# Side-chain preferences at a minibinder interface with ribosome hibernation promoting factor

## The starting design and its placement

The starting design is an 86-residue helical minibinder that lays its second and third helices against bacterial ribosome hibernation promoting factor. All structures and changes in binding described here are computed predictions rather than experimental observations.

Target sequence: MQIEISGQNIEVTQALRAYVTEKTDRLVRHFDNLISAHFVLRLEKLEHFAEGTVSVGGRTNPLHADAVAEDMYAAIDALIDKLDRQVRRHKDKVTDHRASRPEKAD

Starting binder sequence: MSEEEREKFIKEFNEFLAKKKKEFDEWLKKIGASPKSRAMFEDELYQIKNEAIFRMDSYSIEELMEIADRKLKAMKKRIEEREKEQ

Co-folded model of the target and the binder:
Amino acid sequence: MQIEISGQNIEVTQALRAYVTEKTDRLVRHFDNLISAHFVLRLEKLEHFAEGTVSVGGRTNPLHADAVAEDMYAAIDALIDKLDRQVRRHKDKVTDHRASRPEKAD
Amino acid sequence: MSEEEREKFIKEFNEFLAKKKKEFDEWLKKIGASPKSRAMFEDELYQIKNEAIFRMDSYSIEELMEIADRKLKAMKKRIEEREKEQ
């Protein structure tokens, strides 16, 4: 899966890249058909914005969410939570909401 | 803001952060925090410092110190949760 991270008015440090990447890898645990993700981290005044767009195999429109918080790590947490919920809903639709196969566990 | 006022602000805010860093470093040592948790804390300090410098013309030093305290408390909770998972 390709992950791109860009910043606007904020330096995307190695710590921030690692945090986004680690949180995004947790999304992959729930659905292995994630193709790519593009994240934008932005600072305006005292508001930290995190935006994410995730391309999924078999889906015409990418999944998209954004979040705002007083802290960039908090904004990333909220963003990932929103994306996780969207990925889970997409997975349910693809699998016809019937669990005929056991979930892959790790 | 004059050059002298800016220099005074930066000096005072850096002294504030240095005191907070000392307290946080002692806490990190006490809990045996991982290198990754230490890196997150160091990055938060870096971001707080840059944000204050960028915002010093629009906010008082007291307002920015209060915001920094809230961010550091949130980071402490985040590190605590992370260390429990390991």

Binder helix 2 runs from target Y19 and A15, past the target loop carrying I10, E11 and T13, to a second loop at K45 and L46. Helix 3 covers target Y73, and its arginines form salt bridges with the target's acidic E22, E70, D71 and D77. Each mutant below carries one substitution and is compared with the template, meaning the best design up to that point.

## Target Y73 and the N-terminal loop

M75F, in helix 3, ranks far worse than the starting design. The methionine rests against target Y73, whereas the phenylalanine mutant cannot be placed on the target with confidence. A rigid ring may be too bulky for a space that suits a flexible chain, although no reliable structure is available to show this.

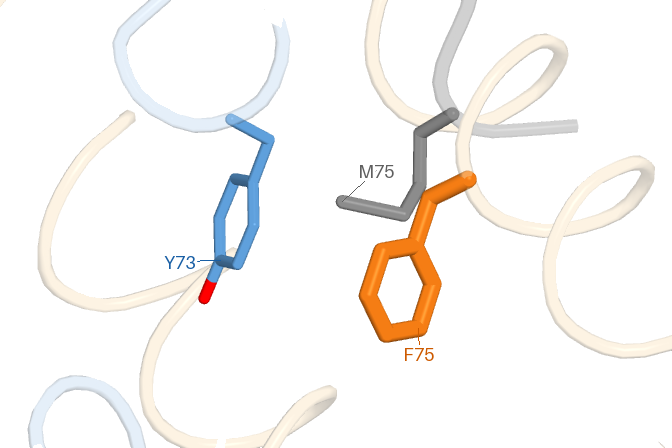
M75F beside target Y73, with the old side chain in gray, the new one in orange and the target in blue. Each close-up shows one of several predicted models, with close polar atoms joined by dashes; the discussion ignores those that don't recur across predictions.

Y46R, in helix 2, is inferior by the score. The tyrosine hydrogen-bonds to target E11 and lies against both E11 and T13. Arginine might seem a natural partner for a glutamate, but the mutant has no dependable binding mode, which suggests that charge cannot replace the fit of the ring.

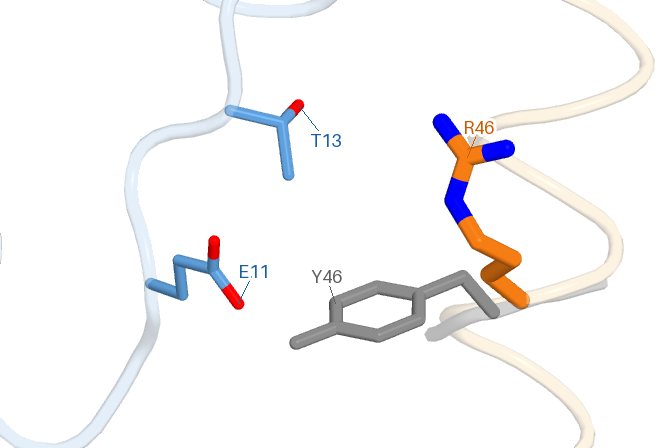
Y46R with target E11 and T13.

F54K, further along helix 2, is expected to help greatly. The phenylalanine has no lasting contact with the target, while the lysine hydrogen-bonds to both the backbone and the side chain of target N9. The gain plausibly comes from placing a long, flexible donor within reach of polar loop atoms. This mutant becomes the template.

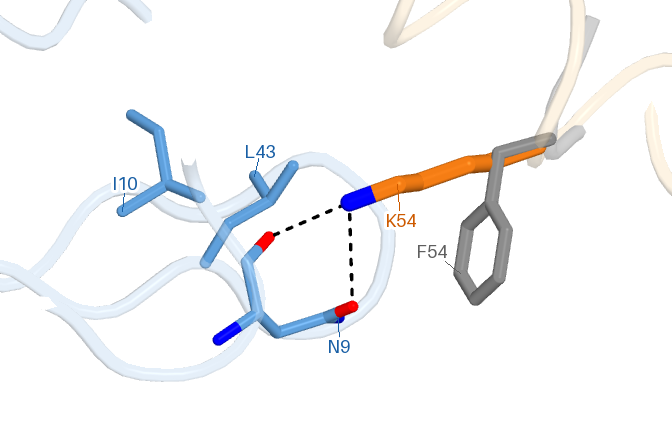
F54K with target N9, I10 and L43.

Q47R, in the middle of helix 2, ranks about level with the template. Arginine preserves the glutamine's contact with target I10 and its hydrogen bond to the E11 backbone, and adds contact with L16 and a hydrogen bond to T13. Binder E51 also trades target L46 for a hydrogen bond to H48. However, binder Y46 loses target T13, and binder K54 loses its bond to the N9 backbone. Gains and losses appear to cancel, and glutamine is retained.

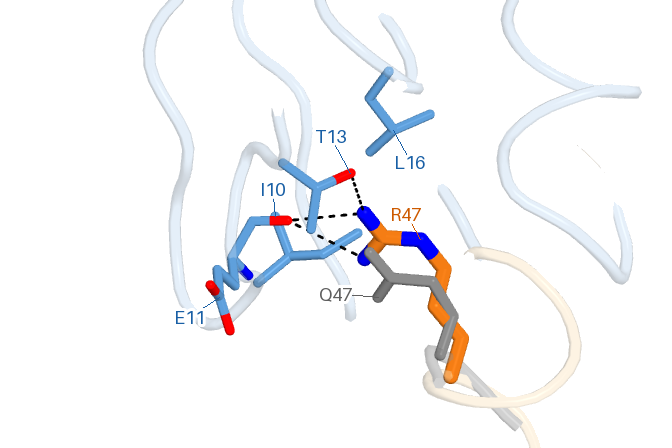
Q47R among target I10, E11, T13 and L16.

## The target helices and their adjoining loops

K36E, near the start of helix 2, makes essentially no difference to the score and is not kept. The lysine forms a salt bridge with target E22, and the glutamate finds no stable partner. That a charge reversal is tolerated suggests that this peripheral bridge contributes little.

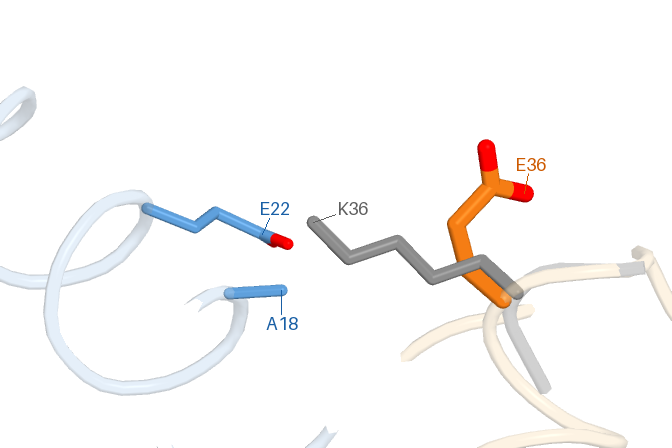
K36E near target A18 and E22.

D43S, also in helix 2, is expected to hurt severely. The aspartate hydrogen-bonds to target T13 and Y73 while touching T13 and A15, thereby linking regions far apart in the target sequence. With serine, the placement of the binder becomes uncertain. A short hydroxyl side chain probably cannot span the partners that the carboxylate reaches.

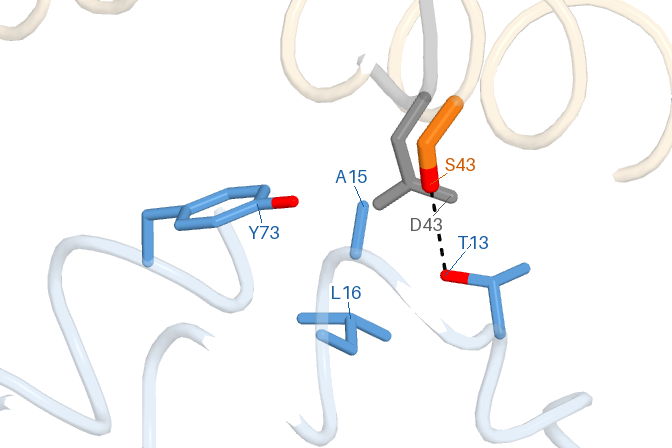
D43S with target T13, A15, L16 and Y73.

R70K, in helix 3, ranks worse. The arginine's salt bridge to target E70 dwindles to a marginal contact, and binder K71 also loses touch with E70. Meanwhile binder E51 shifts from target L46 to L43 and H48. Since the charge is conserved, the reach and broad hydrogen-bonding end of arginine seem to matter.

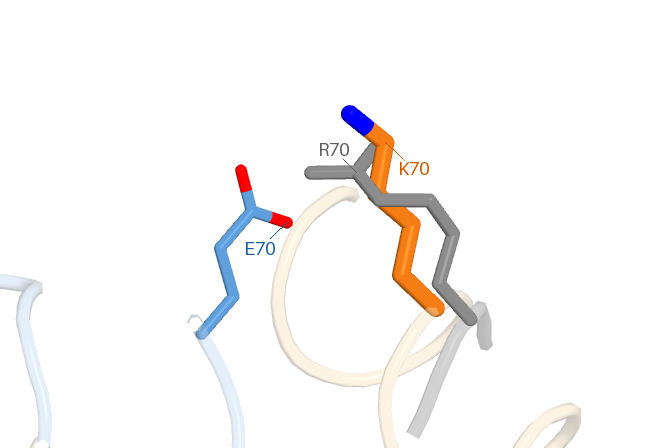
R70K opposite target E70.

M75Q is superior by the score and joins F54K in the template. Glutamine lies against target Y73 just as methionine does, so the contacts alone do not explain the gain. A similarly slender but polar chain may better suit the acidic surroundings, a reading compatible with the poor result for phenylalanine.

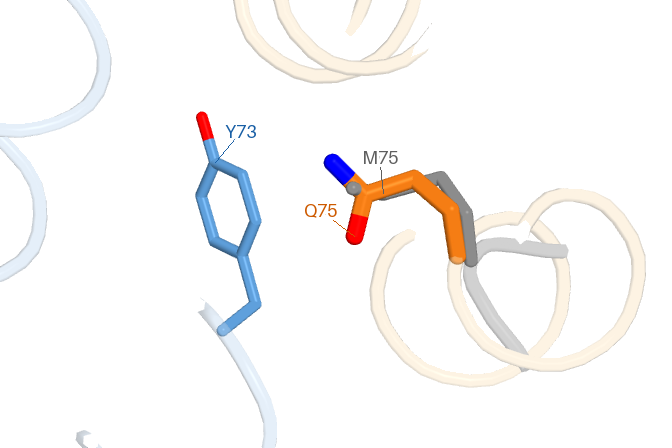
M75Q beside target Y73.

## The loops around target I10, L46 and E70

Q47L ranks far worse than the updated template. Leucine reaches target L16 but gives up the contact with I10 and the hydrogen bond to the E11 backbone. On helix 3, binder I67 and K71 both lose target E70. Glutamine and arginine can each donate the backbone bond and leucine cannot, so that bond is the likely requirement.

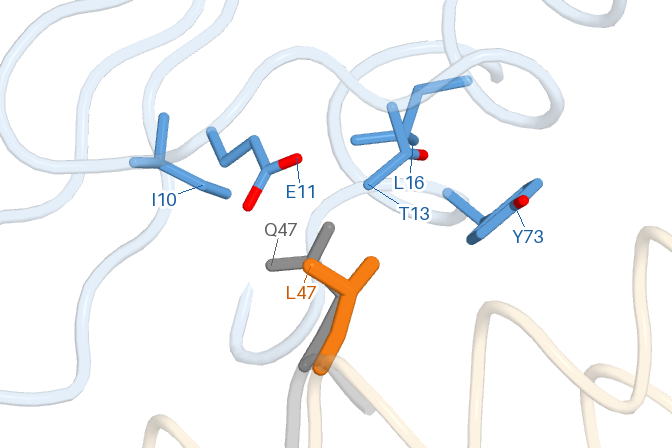
Q47L among target I10, E11, T13, L16 and Y73.

R55K, at the end of helix 2, is expected neither to help nor to hurt, and the template keeps arginine. Both residues touch target K45 and hydrogen-bond to its backbone, and lysine additionally meets target L46. Either long, basic donor apparently serves here, although the same exchange is costly at binder position 70.

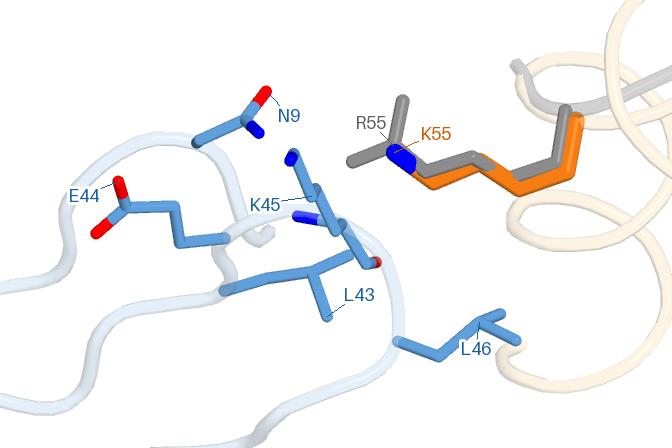
R55K with target N9, L43, E44, K45 and L46.

R70I is far inferior by the score. Isoleucine makes no persistent contact, so the salt bridge to target E70 disappears, along with the contacts of binder I67 and K71 with that glutamate. The series of arginine, lysine and isoleucine suggests that the penalty grows as engagement with target E70 fades.

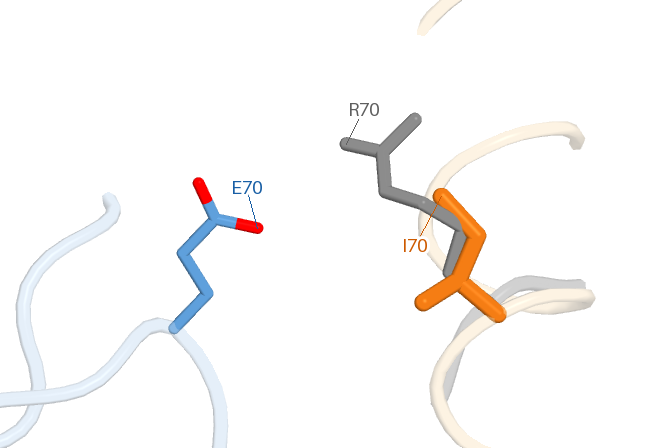
R70I opposite target E70.

E51M, in helix 2, leaves the ranking about where it was and is not carried forward. Methionine leans on target L46 as glutamate does, which implies that the negative charge is dispensable. Binder K71 loses its contacts with target E70 and D71 without evident cost, a reminder that not every modelled contact shows in the outcome.

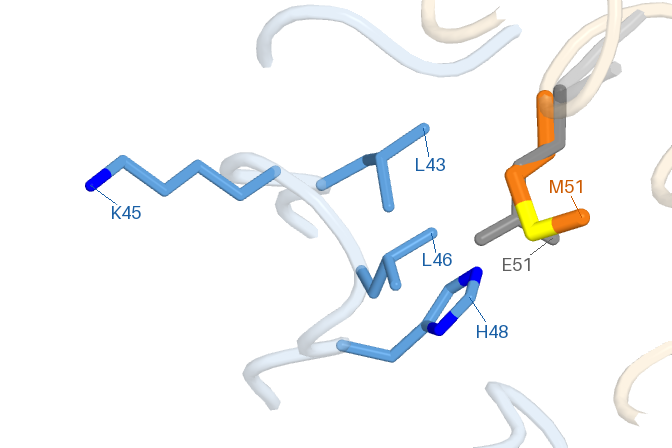
E51M with target L43, K45, L46 and H48.

## The acidic patch and the loop around target T13

K71H, in helix 3, is expected to hurt. Histidine keeps the lysine's contacts with target E70 and D71 and even adds a hydrogen bond to the E70 backbone. Binder E51 gains target L43, but binder R55 no longer rests against target K45, and binder I67 parts from E70. Accommodating the ring may disturb neighbouring contacts by more than the new bond repays.

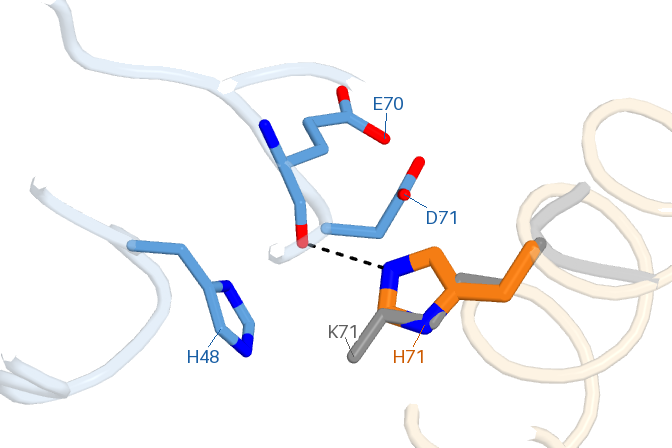
K71H with target H48, E70 and D71.

R78F, further along helix 3, ranks far worse. The arginine forms a salt bridge with target D71 and lies against Y73. Phenylalanine touches target Y73, A74 and D77, but offers no charge to this acidic surface. Although binder M40, E51 and K71 gain contacts, binder K54 loses its hydrogen bonds to target N9, and binder R55 its bond to the K45 backbone. The binder seems to shift into a position where added packing cannot make up for the lost polar interactions.

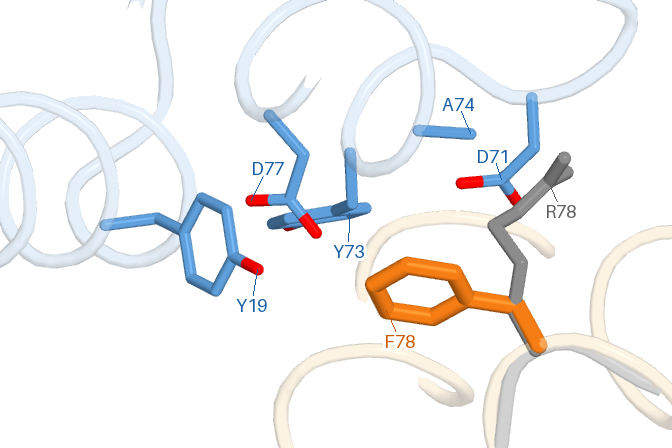
R78F with target Y19, D71, Y73, A74 and D77, with the old binder superimposed on the new pose.

Y46R, now made on the F54K+M75Q template, is far inferior by the score. The arginine only grazes target T13 and does not reproduce the tyrosine's hydrogen bond to E11. Binder Q47 also loses target I10 and the E11 backbone, and binder K54 loses the N9 backbone. Together with the earlier result, this suggests that the tyrosine helps seat helix 2 along the whole loop.

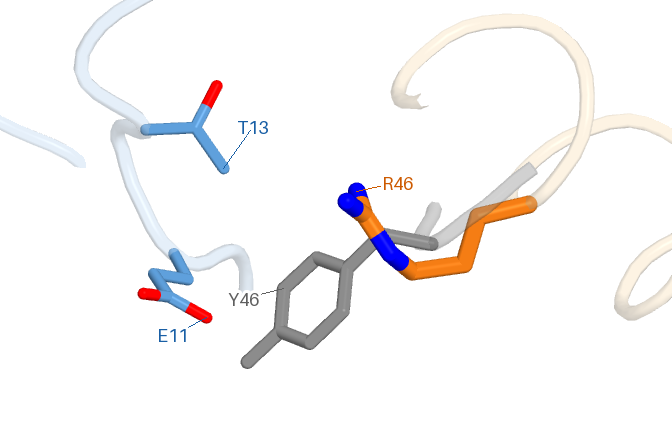
Y46R beside target E11 and T13.

K71R ranks better and is carried into the template. Arginine touches target E70 and D71 as lysine does, and binder E51 gains contact with target L43. That contact also appears in lower-ranked mutants, so it cannot by itself explain the result. The broader charged group of arginine may complement the acidic loop better, although no new salt bridge is modelled.

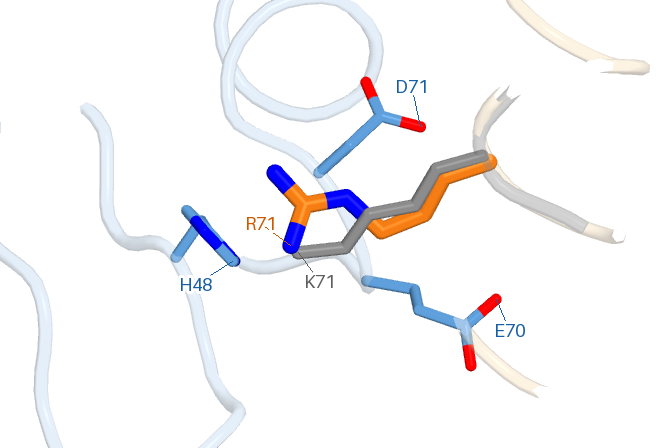
K71R with target H48, E70 and D71.

R71Y is expected to hurt greatly. Tyrosine still meets target E70 and D71 and adds a hydrogen bond to the E70 backbone, while packing is lost between binder R55 and target K45 and between binder I67 and target E70. Histidine gives the same pattern, which strengthens the inference that this position prefers a flexible cation to a ring.

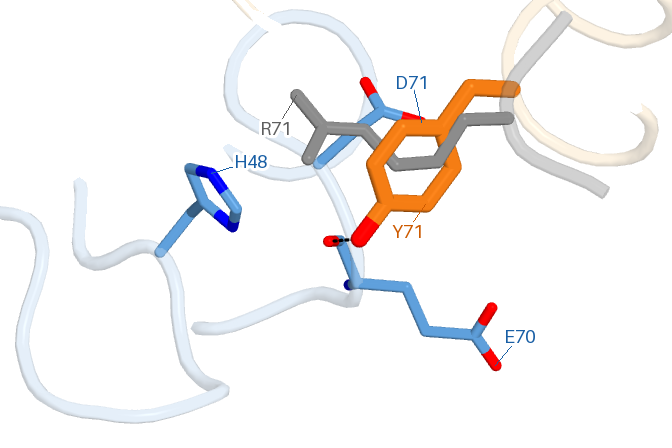
R71Y with target H48, E70 and D71.

D43P ranks far worse. Proline cannot supply the aspartate's hydrogen bonds to target T13 and Y73, and no trustworthy arrangement of the complex emerges. It may also distort helix 2, but since serine fares badly too, loss of the carboxylate is the simplest shared explanation.

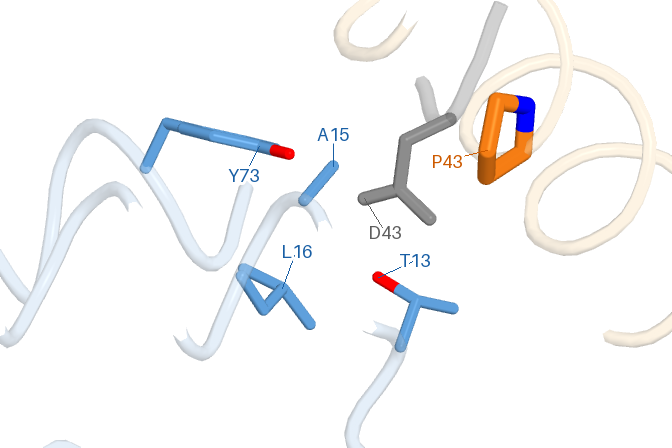
D43P with target T13, A15, L16 and Y73.

## The interface as a whole

The highest-ranked design is F54K+M75Q+K71R. It is far superior to the starting design by the score, and its interface is predicted with confidence.

Final binder sequence: MSEEEREKFIKEFNEFLAKKKKEFDEWLKKIGASPKSRAMFEDELYQIKNEAIKRMDSYSIEELMEIADRRLKAQKKRIEEREKEQ

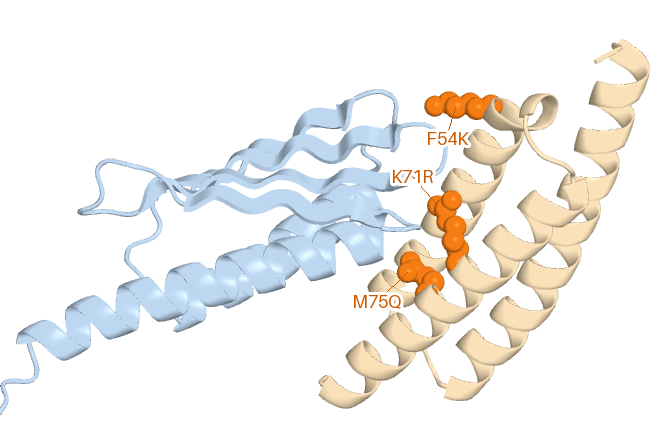
The whole final complex, with the target in pale blue, the binder in pale orange and the side chains of F54K+M75Q+K71R as orange spheres.

On helix 2, the predictions favor well-placed hydrogen-bonding groups along the target's N-terminal loop. These are an aspartate at binder position 43 to link target T13 and Y73, a tyrosine at 46 against target E11 and T13, a donor such as glutamine or arginine at 47 for the E11 backbone, and a lysine at 54 to reach target N9.

On helix 3, they favor arginines at binder positions 70, 71 and 78, facing target E70 and D71, and a slender polar glutamine at 75 against target Y73. Binder positions 36, 51 and 55 are more permissive, accepting glutamate, methionine and lysine respectively.

The predictions disfavor the aromatic rings tried at binder positions 71, 75 and 78, aliphatic side chains at 47 and 70, lysine at 70, arginine at 46, and serine or proline at 43. Across the series, neither a complementary charge nor an extra contact is enough to improve predicted binding, and the favored side chains suit their local partners while leaving the neighbouring interactions intact.